# Mutating a nanobody against an S24 family peptidase

The target is an S24 family peptidase from Thalassobaculum sp., possibly a single domain of it.

Target sequence: MTGSALAIARIEDLSRGRLLPVSTDGMEPTLHERGYAVVAPCDRVSSDGVYVLLHQGATIYRRCQLRVDGQIRLTLDNVAYRGAADCDMPTDEANAMVLGRVVGVCNAI

Starting nanobody, numbered sequentially along the chain: DVQLVESGGGLVQPGGSLRLSCAASESISDSDDMAWYRQGPGEQRELVAVIFGGGATIYADSVKGRFTISRDNAKNMVYLLMSNLRPEDTAVYYCNRLWDGPWGQGTQVTVSS

The predicted pose of the binder on its target:
């Protein structure tokens, strides 16, 4: 069981975050469908973590991992979709989609 | 509480160009991330372009290579230069801070022959 690395964030990061709804189950159990993510706007993948990306006019959530070969790997956390959305892309290409980093999780009531 | 007023819309032929302007009532901080959105008839509002406080930009795939977002913080202005316009670009365009509200009236862009 991977822990919720994004369940606890630095207090400073949380104060700059925005609450965005999570509308799919792709990042379960890290982000719960019908819950919220606390998102700090940013323009690049600067560390491994969960990011908000702009794809075809919509926001999506992906785990982004920096590779030593200069690529970023995008994955979904939900094991039900293992491999289904995995891709590697050049850092410049990935960063052209980045809108923010998930720094916390809020369950809806 | 910054008020944002959009302008520059109008009727234009396909392939034409327009520059939209967004005037802020107070100084826009260098750290503010600004965005343009649009809403077509019967459609949901969608994100079109973002300019981050550091100057980096991001665009929806549908407008990449045709639209350019820019900012002039000294004038409290954000711009959207739209070129090679298509009928599907017809929408009301709104300016705001990224993921912020409430929304103003926007500016209508109509692309029609």
């Amino acid at each position: 069981m991977t822990g919720s690395a994004l369940a606890i964030a630095r207090i400073e990061d949380l104060s700059r975050g925005r609450l965005l709804p999570v509308s799919t189950d792709g990042m379960e159990p890290t982000l719960h469908e019908r819950g919220y993510a606390v998102v700090a706007p940013c323009d690049r993948v600067s560390s491994d973590g969960v990011y908000v990306l702009l794809h075809q006019g919509a926001t999506i959530y992906r785990r982004c991992q920096l590779r030593v070969d200069g690529q970023i790997r995008l994955t979904l956390d939900n094991v039900a979709y293992r491999g289904a959305a995995d891709c590697d892309m050049p850092t410049d290409e990935a960063n052209a989609m980045v809108l923010g980093r998930v720094v916390g999780v809020c369950n809806a009531i | 509480d910054v008020q944002l007023v959009e302008s520059g819309g109008g009727l234009v032929q396909p392939g034409g160009s327009l520059r939209l302007s967004c005037a802020a009532s107070e100084s826009i901080s260098d750290s503010d991330d600004m965005a343009w959105y649009r809403q077509g008839p019967g459609e949901q509002r969608e994100l079109v372009a973002v300019i981050f406080g550091g100057g980096a930009t991001i665009y929806a795939d549908s407008v990449k290579g045709r639209f350019t977002i820019s900012r002039d913080n000294a004038k409290n202005m954000v711009y959207l230069l739209m070129s090679n316009l298509r009928p599907e670009d017809t929408a009301v365009y709104y300016c705001n801070r990224l993921w912020d509200g409430p929304w103003g009236q926007g500016t209508q862009v109509t692309v029609s022959s």

All structures and outcomes here are computed predictions, with no laboratory measurement behind them.

## Ile58 to Met

Predicted affinity for the target is reduced after mutating the binder's Ile58 to Met. In the baseline, the best design so far, this CDR2 isoleucine rests against the target's Ala96, Met97, Val98 and Leu99. Methionine is also hydrophobic, but longer and unbranched, and the variant has no reliable bound pose. Hydrophobicity alone seems insufficient here, and Ile58 stays.

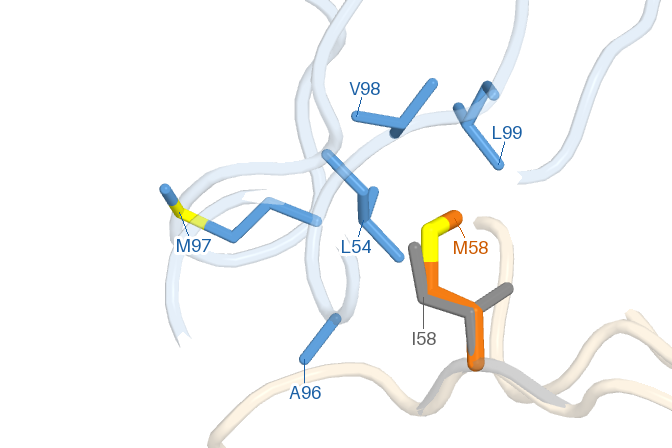
Ile58 to Met, overlaid on the earlier pose near target residues Ala96 to Leu99, with the old side chain gray, the new one orange and the target's residues blue. Here and below, any dashes link polar atoms that lie close in one sampled model; the description keeps to bonds found in a majority of the models.

## Phe52 to Gly and Ile58 to Glu

Given Phe52 to Gly and Ile58 to Glu, the variant is expected to fall short of the baseline in binding. Both positions lie in CDR2. Glycine removes the ring that covers the target's Cys42, Asp43 and Leu99, while glutamate brings a negative charge to the largely nonpolar patch under Ile58. No dependable pose emerges, and either mutation could be responsible.

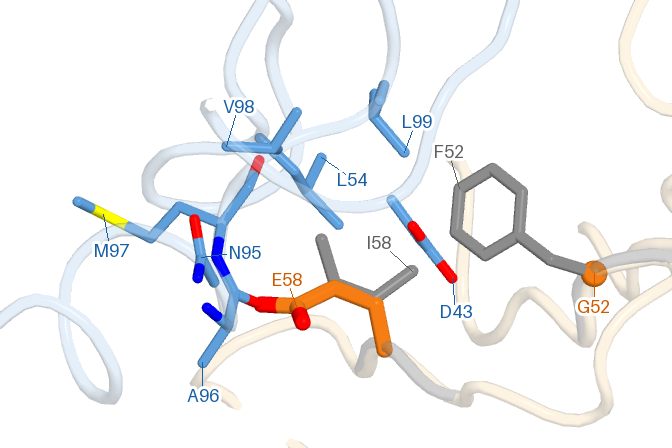
Phe52 to Gly and Ile58 to Glu, overlaid on the earlier pose beside the target's Asp43 and Asn95 to Leu99.

## Leu98 to Gly

Versus the baseline, the Leu98 to Gly variant is probably the weaker binder. The binder's Leu98, in CDR3, leans on the target's Pro41, whose ring offers a small nonpolar surface. Glycine has no side chain to cover it and may also loosen the loop. The variant cannot be placed on the target with confidence.

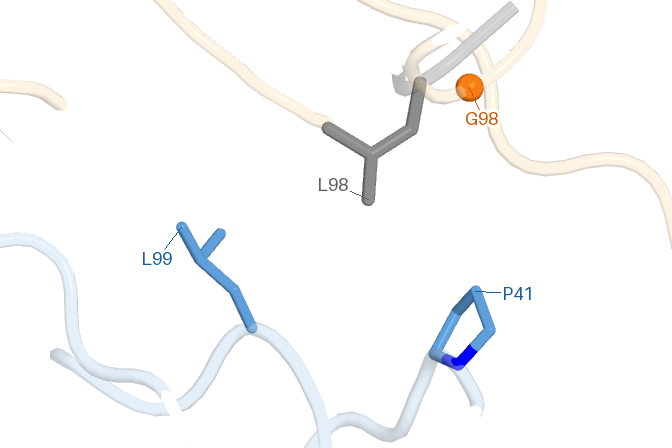
Leu98 to Gly, overlaid on the earlier pose with the target's Pro41 and Leu99.

## Leu98 to Glu

According to the prediction, the Leu98 to Glu variant binds worse than the baseline. Glutamate retains some bulk, but offers the target's Pro41 a carboxylate in place of leucine's methyl groups, and the pose is again uncertain. Together with the glycine result, this suggests that the position needs a nonpolar side chain.

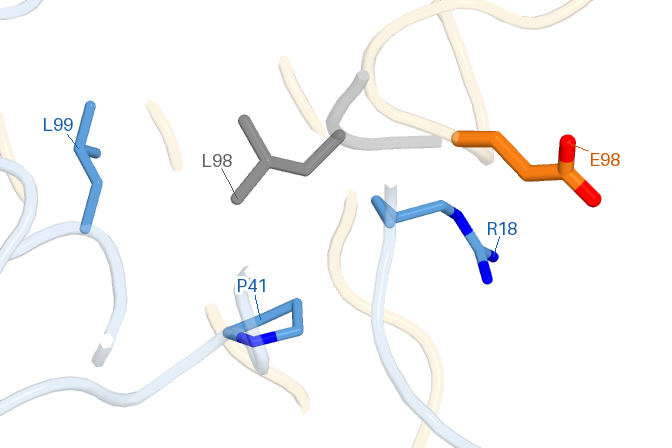
Leu98 to Glu, overlaid on the earlier pose with the target's Arg18, Pro41 and Leu99.

## Ala56 to Phe and Ile58 to Asn

Combining Ala56 to Phe with Ile58 to Asn is likely detrimental to binding relative to the baseline. The small Ala56 of CDR2 sits against the target's Asp43, where a phenyl ring could be crowded and offers no conventional hydrogen bond. Asparagine, meanwhile, gives up the hydrophobic surface of Ile58. The pair yields no trustworthy pose, and their effects cannot be separated.

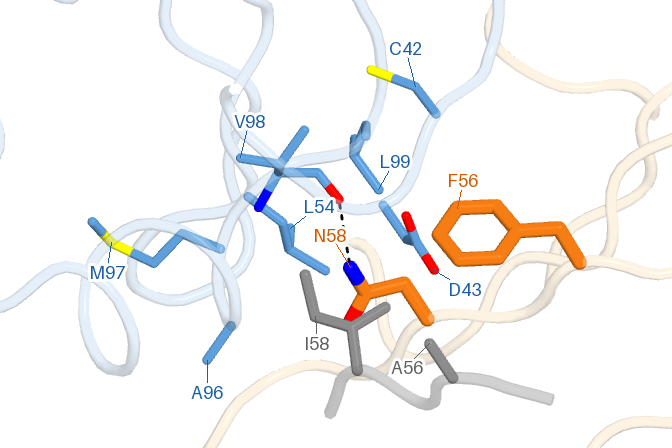
Ala56 to Phe and Ile58 to Asn, with the target's Cys42, Asp43 and Ala96 to Leu99.

## Val50 to Phe

For binding to the target, Val50 to Phe is predicted to be harmful. In the baseline, this CDR2 valine only grazes the target's Leu99, and the phenylalanine variant has no well-defined pose. A light contact need not mean spare room: the ring may crowd the target or neighboring binder side chains.

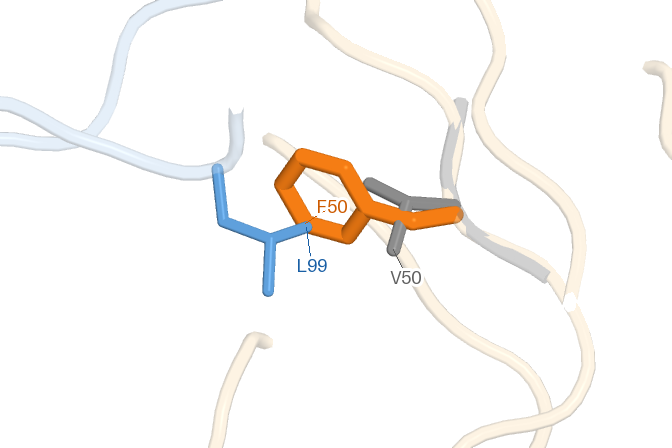
Val50 to Phe, overlaid on the earlier pose next to the target's Leu99.

## Phe52 to Trp

Modelled affinity falls after mutating Phe52 to Trp. The baseline's phenyl ring lies across the target's Cys42, Asp43 and Leu99, whereas the tryptophan variant finds no convincing pose. Both residues are aromatic, so the larger indole may simply have the wrong shape for this site. The starting design remains the baseline.

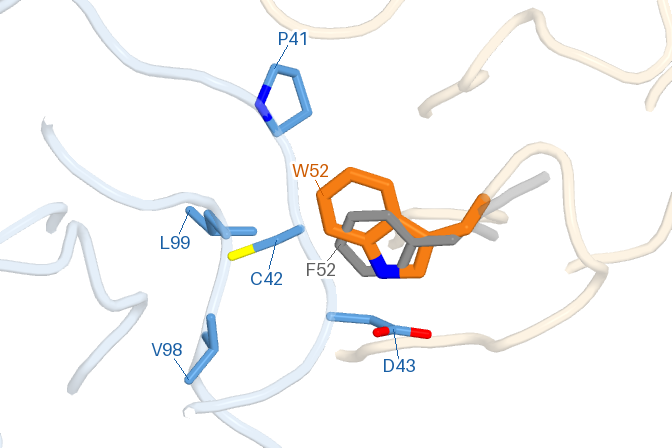
Phe52 to Trp, with the target's Pro41, Cys42, Asp43, Val98 and Leu99.

## Ala56 to Thr

Given Ala56 to Thr, the variant is expected to surpass the baseline in binding. Alanine merely touches the target's Asp43, while threonine keeps that contact and adds a hydrogen bond to the same residue. A small hydroxyl-bearing side chain is a natural partner for aspartate, which plausibly explains the gain. Thr56 is carried forward.

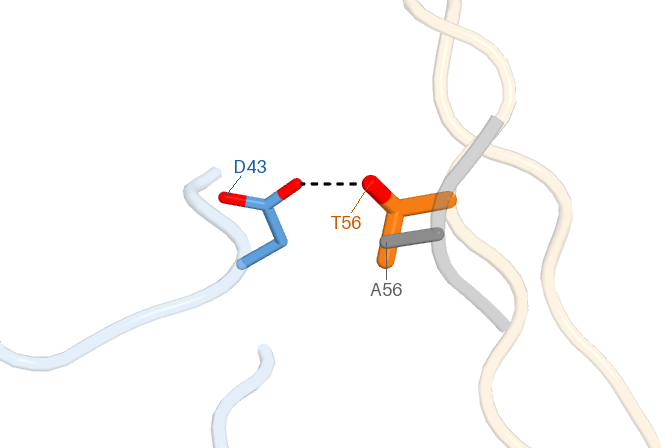
Ala56 to Thr, beside the target's Asp43.

## Trp99 to Phe and Gly101 to Thr

Versus the baseline, the variant with Trp99 to Phe and Gly101 to Thr is probably the stronger binder. In CDR3, Trp99 spans the target's Arg18, Leu20, Val39, Pro41, Val52 and Leu99. The smaller phenylalanine keeps Arg18, Leu20, Val39 and Leu99 but lets go of Pro41 and Val52, and the binder's Phe52 also loses touch with Pro41. Position 101 has no lasting target contact before or after.

The new feature is a salt bridge from the binder's Asp100 to the target's Arg18. The smaller ring may make room for it, or threonine may reshape the loop, so neither mutation can take the credit alone. Both join the baseline.

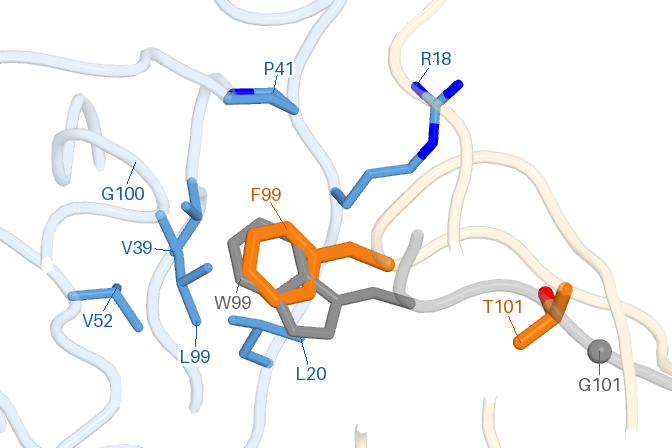
Trp99 to Phe and Gly101 to Thr, with the target's Arg18, Leu20, Val39, Pro41, Val52 and Leu99.

## Phe99 to Met

According to the prediction, the Phe99 to Met variant binds worse than the baseline. Methionine reaches the same target residues, Arg18, Leu20, Val39 and Leu99, but its surroundings shift. The binder's Leu98 leaves the target's Pro41, and the binder's Arg97 comes close to the like-charged Arg18 of the target. A new contact from Ile58 to the target's Leu54 apparently does not compensate. A rigid ring may hold CDR3 in place better than a flexible chain, and Phe99 stays.

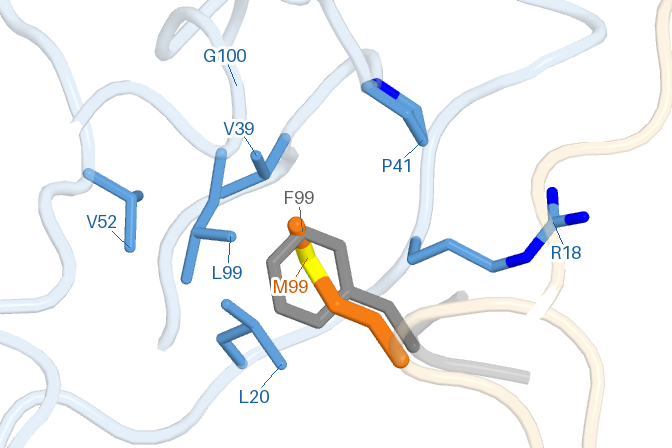
Phe99 to Met, with the target's Arg18, Leu20, Val39, Pro41 and Leu99.

## Val50 to Met and Leu98 to Gly

Combining Val50 to Met with Leu98 to Gly is likely very detrimental to binding relative to the baseline. Methionine lengthens a side chain that just brushes the target's Leu99, and glycine again removes the contact with the target's Pro41. No reliable pose remains. Leu98 to Gly was unfavorable alone in an earlier baseline, so this variant says little about methionine itself.

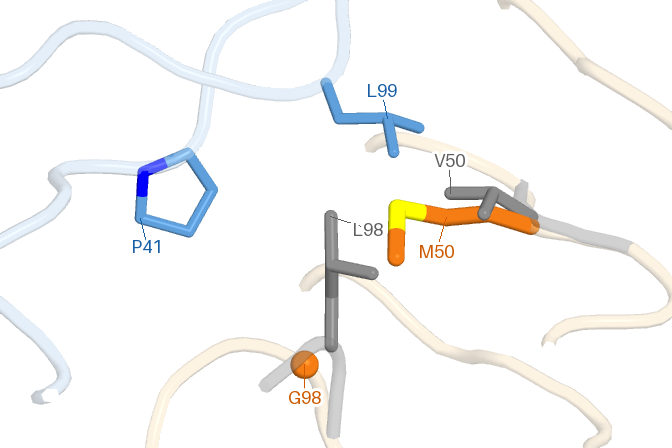
Val50 to Met and Leu98 to Gly, overlaid on the earlier pose with the target's Pro41 and Leu99.

## Ile58 to Lys

For binding to the target, Ile58 to Lys is predicted to be beneficial. In the current baseline, isoleucine makes nonpolar contacts with the target's Ala96, Met97 and Leu99. Lysine instead lies along the target's Asp43 and Ala96 and hydrogen bonds to the backbone of Asp43, Asn95 and Val98.

Its long chain probably delivers the amino group to exposed carbonyl oxygens, something methionine could not offer. A patch that looks hydrophobic from its side chains can still present useful polar backbone atoms. Lys58 is carried forward.

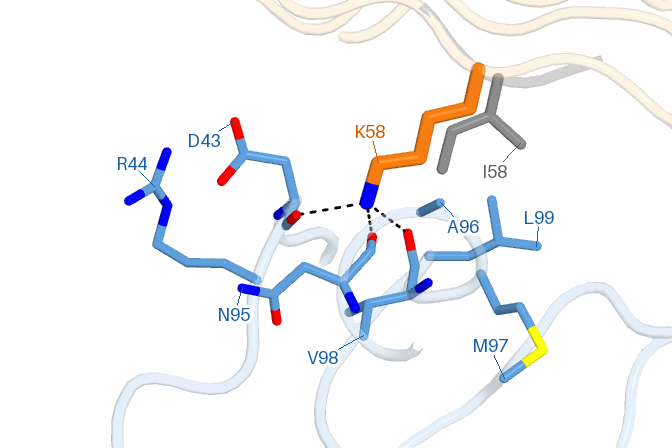
Ile58 to Lys, with the target's Asp43, Arg44 and Asn95 to Leu99.

## Phe52 to Asn

Predicted affinity drops sharply after mutating Phe52 to Asn. Asparagine forms a hydrogen bond with the target's Asp43, but the ring's packing against Cys42, Asp43 and Leu99 disappears. The binder's Thr56 also loses both its contact and its hydrogen bond with Asp43. The new bond thus seems only to replace an existing one, at the cost of the nonpolar packing.

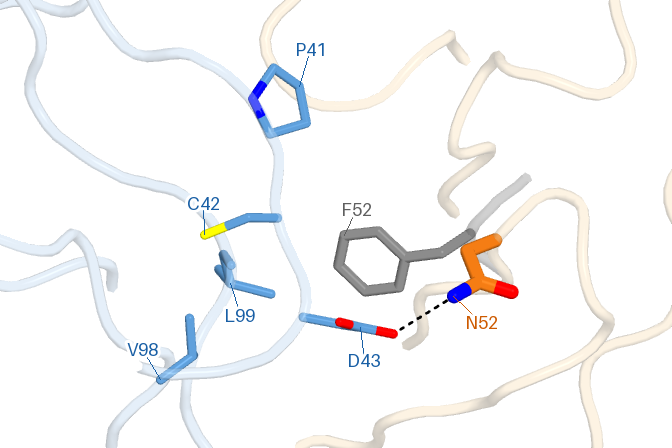
Phe52 to Asn, with the target's Pro41, Cys42, Asp43, Val98 and Leu99.

## Phe52 to Ile

Given Phe52 to Ile, the variant is expected to fall far short of the baseline in binding. Isoleucine still touches the target's Cys42 and Asp43 but no longer reaches its Leu99. Elsewhere, the binder's framework residue Leu47 gains a backbone-to-backbone hydrogen bond with the target's Gly57, while the salt bridge from Asp100 to the target's Arg18 breaks. These distant changes suggest that the whole nanobody shifts without the ring to support it.

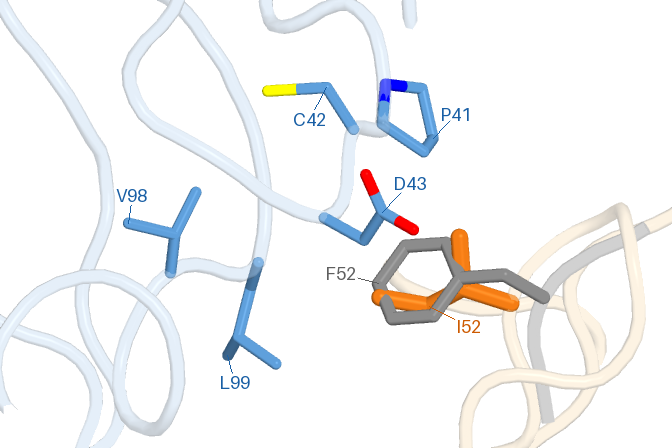
Phe52 to Ile, with the target's Pro41, Cys42, Asp43, Val98 and Leu99.

## Phe52 to Lys

Versus the baseline, the Phe52 to Lys variant is probably a much weaker binder. A positive charge might seem a good match for the target's Asp43, yet no credible pose is found. A flexible, charged chain is presumably a poor substitute for the flat ring over the target's Cys42 and Leu99.

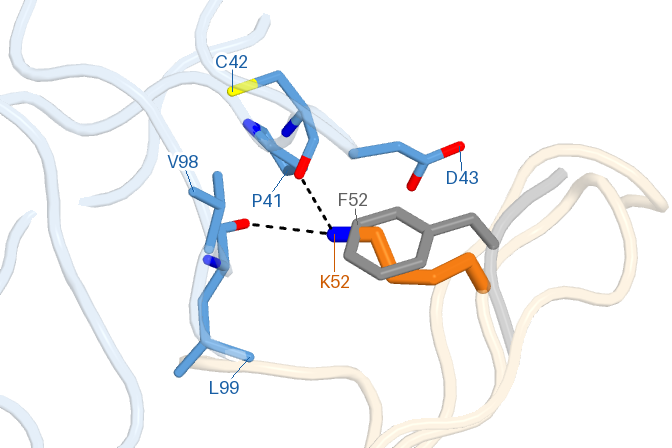
Phe52 to Lys, with the target's Pro41, Cys42, Asp43, Val98 and Leu99.

## Phe52 to Tyr and Lys58 to Leu

According to the prediction, the variant with Phe52 to Tyr and Lys58 to Leu binds far worse than the baseline. Leucine cannot make lysine's hydrogen bonds to the target backbone, and tyrosine adds a hydroxyl to the ring that meets the target's Cys42, Asp43 and Leu99. The pose is unresolved, and the result does not show whether tyrosine alone would be tolerated.

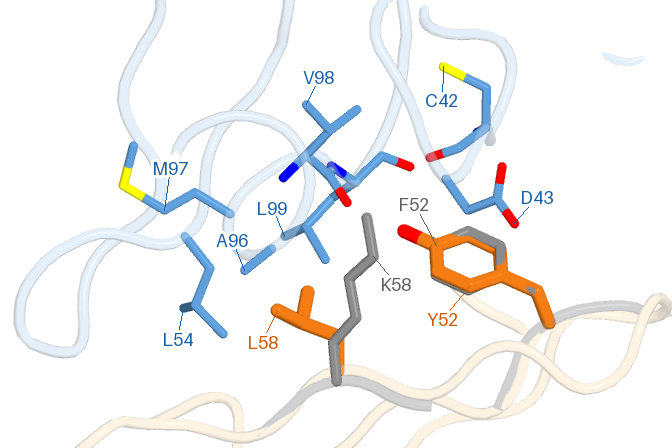
Phe52 to Tyr and Lys58 to Leu, overlaid on the earlier pose with the target's Cys42, Asp43 and Ala96 to Leu99.

## Lys58 to Asn and Phe99 to Trp

Combining Lys58 to Asn with Phe99 to Trp is likely highly detrimental to binding relative to the baseline. The shorter asparagine hydrogen bonds to the backbone of the target's Ala96, Met97 and Val98 and touches its Met97 and Leu99, but gives up lysine's links to Asp43 and Asn95. Tryptophan regains the target's Pro41 and Val52, and the binder's Asp61 now meets the target's Gln56.

However, the salt bridge from Asp100 to the target's Arg18 is lost even though Thr101 remains. This fits the idea that tryptophan hinders that bridge, although the two mutations are not tested apart.

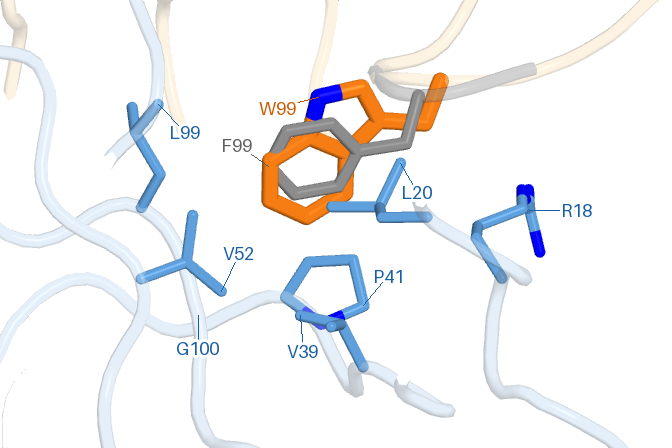
Phe99 to Trp, with the target's Arg18, Leu20, Val39, Pro41, Val52 and Leu99.

## Ser29 to Thr

For binding to the target, Ser29 to Thr is predicted to be of little consequence. Neither residue at this CDR1 position makes a persistent contact with the target, so the extra methyl group probably has nothing to act on. The baseline keeps Ser29.

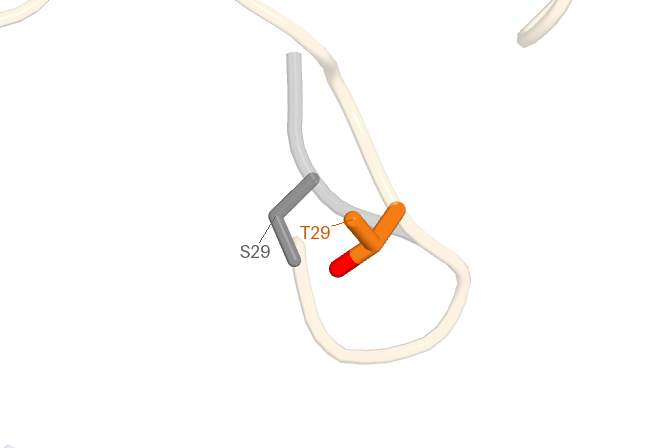
Ser29 to Thr, with no target residue near enough to draw.

## Ser29 to Thr and Met34 to Leu

Computed affinity is essentially unchanged after Ser29 to Thr and Met34 to Leu. Both are conservative CDR1 mutations, and neither position engages the target steadily before or after. Neither is carried forward.

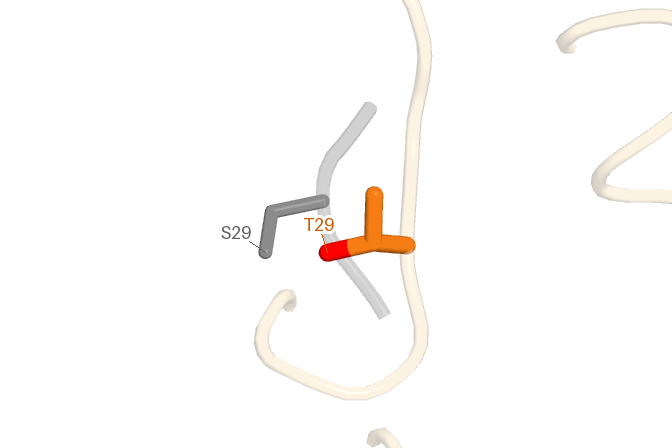
Ser29 to Thr, with no target residue in range.

## The resulting design

The best design overall carries Ala56 to Thr, Ile58 to Lys, Trp99 to Phe and Gly101 to Thr. It is predicted to bind far better than the starting nanobody, though confidence in its modelled interface is only moderate.

Final sequence: DVQLVESGGGLVQPGGSLRLSCAASESISDSDDMAWYRQGPGEQRELVAVIFGGGTTKYADSVKGRFTISRDNAKNMVYLLMSNLRPEDTAVYYCNRLFDTPWGQGTQVTVSS

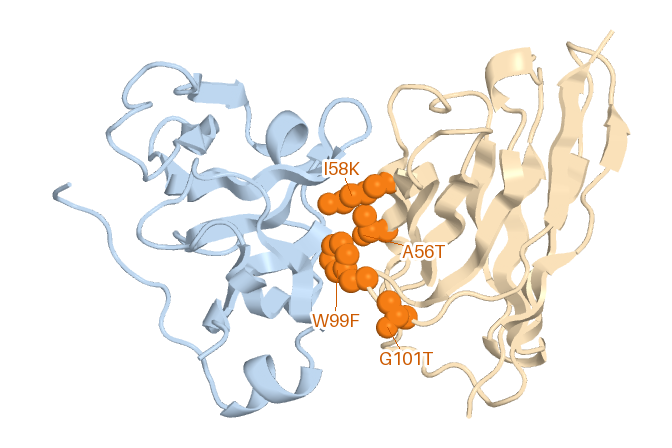
The whole final complex, with the target pale blue, the binder pale orange and the side chains that differ from the start shown as orange spheres.

## What this target wants from a binder

The predictions favor nonpolar packing around the target's Leu99, flanked by well-placed polar contacts. The binder's Leu47, which is never varied, lies against the target's Leu54 and Leu99, and Phe52 bridges the target's Cys42, Asp43 and Leu99. Keep that phenyl ring, since every single replacement tried, whether larger, aliphatic, polar or charged, lowers predicted binding. Nearby, the models prefer a small hydrogen-bonding threonine at binder position 56 for the target's Asp43, and a long lysine at 58 for the backbone of the target's Asp43, Asn95 and Val98.

In CDR3, the predictions favor leucine at 98 against the target's Pro41, phenylalanine at 99 over the target's Arg18, Leu20, Val39 and Leu99, and Asp100 paired with Arg18. Thr101 accompanies this arrangement, but its own contribution is unknown, and the conservative CDR1 changes tried make little difference.

The results argue against a bulky ring at binder position 50, glycine or glutamate at 98, and methionine at 58 or 99. Above all, they caution against accepting a new contact that costs the packing of Phe52, the hydrogen bonds of Thr56 and Lys58, or the salt bridge to the target's Arg18.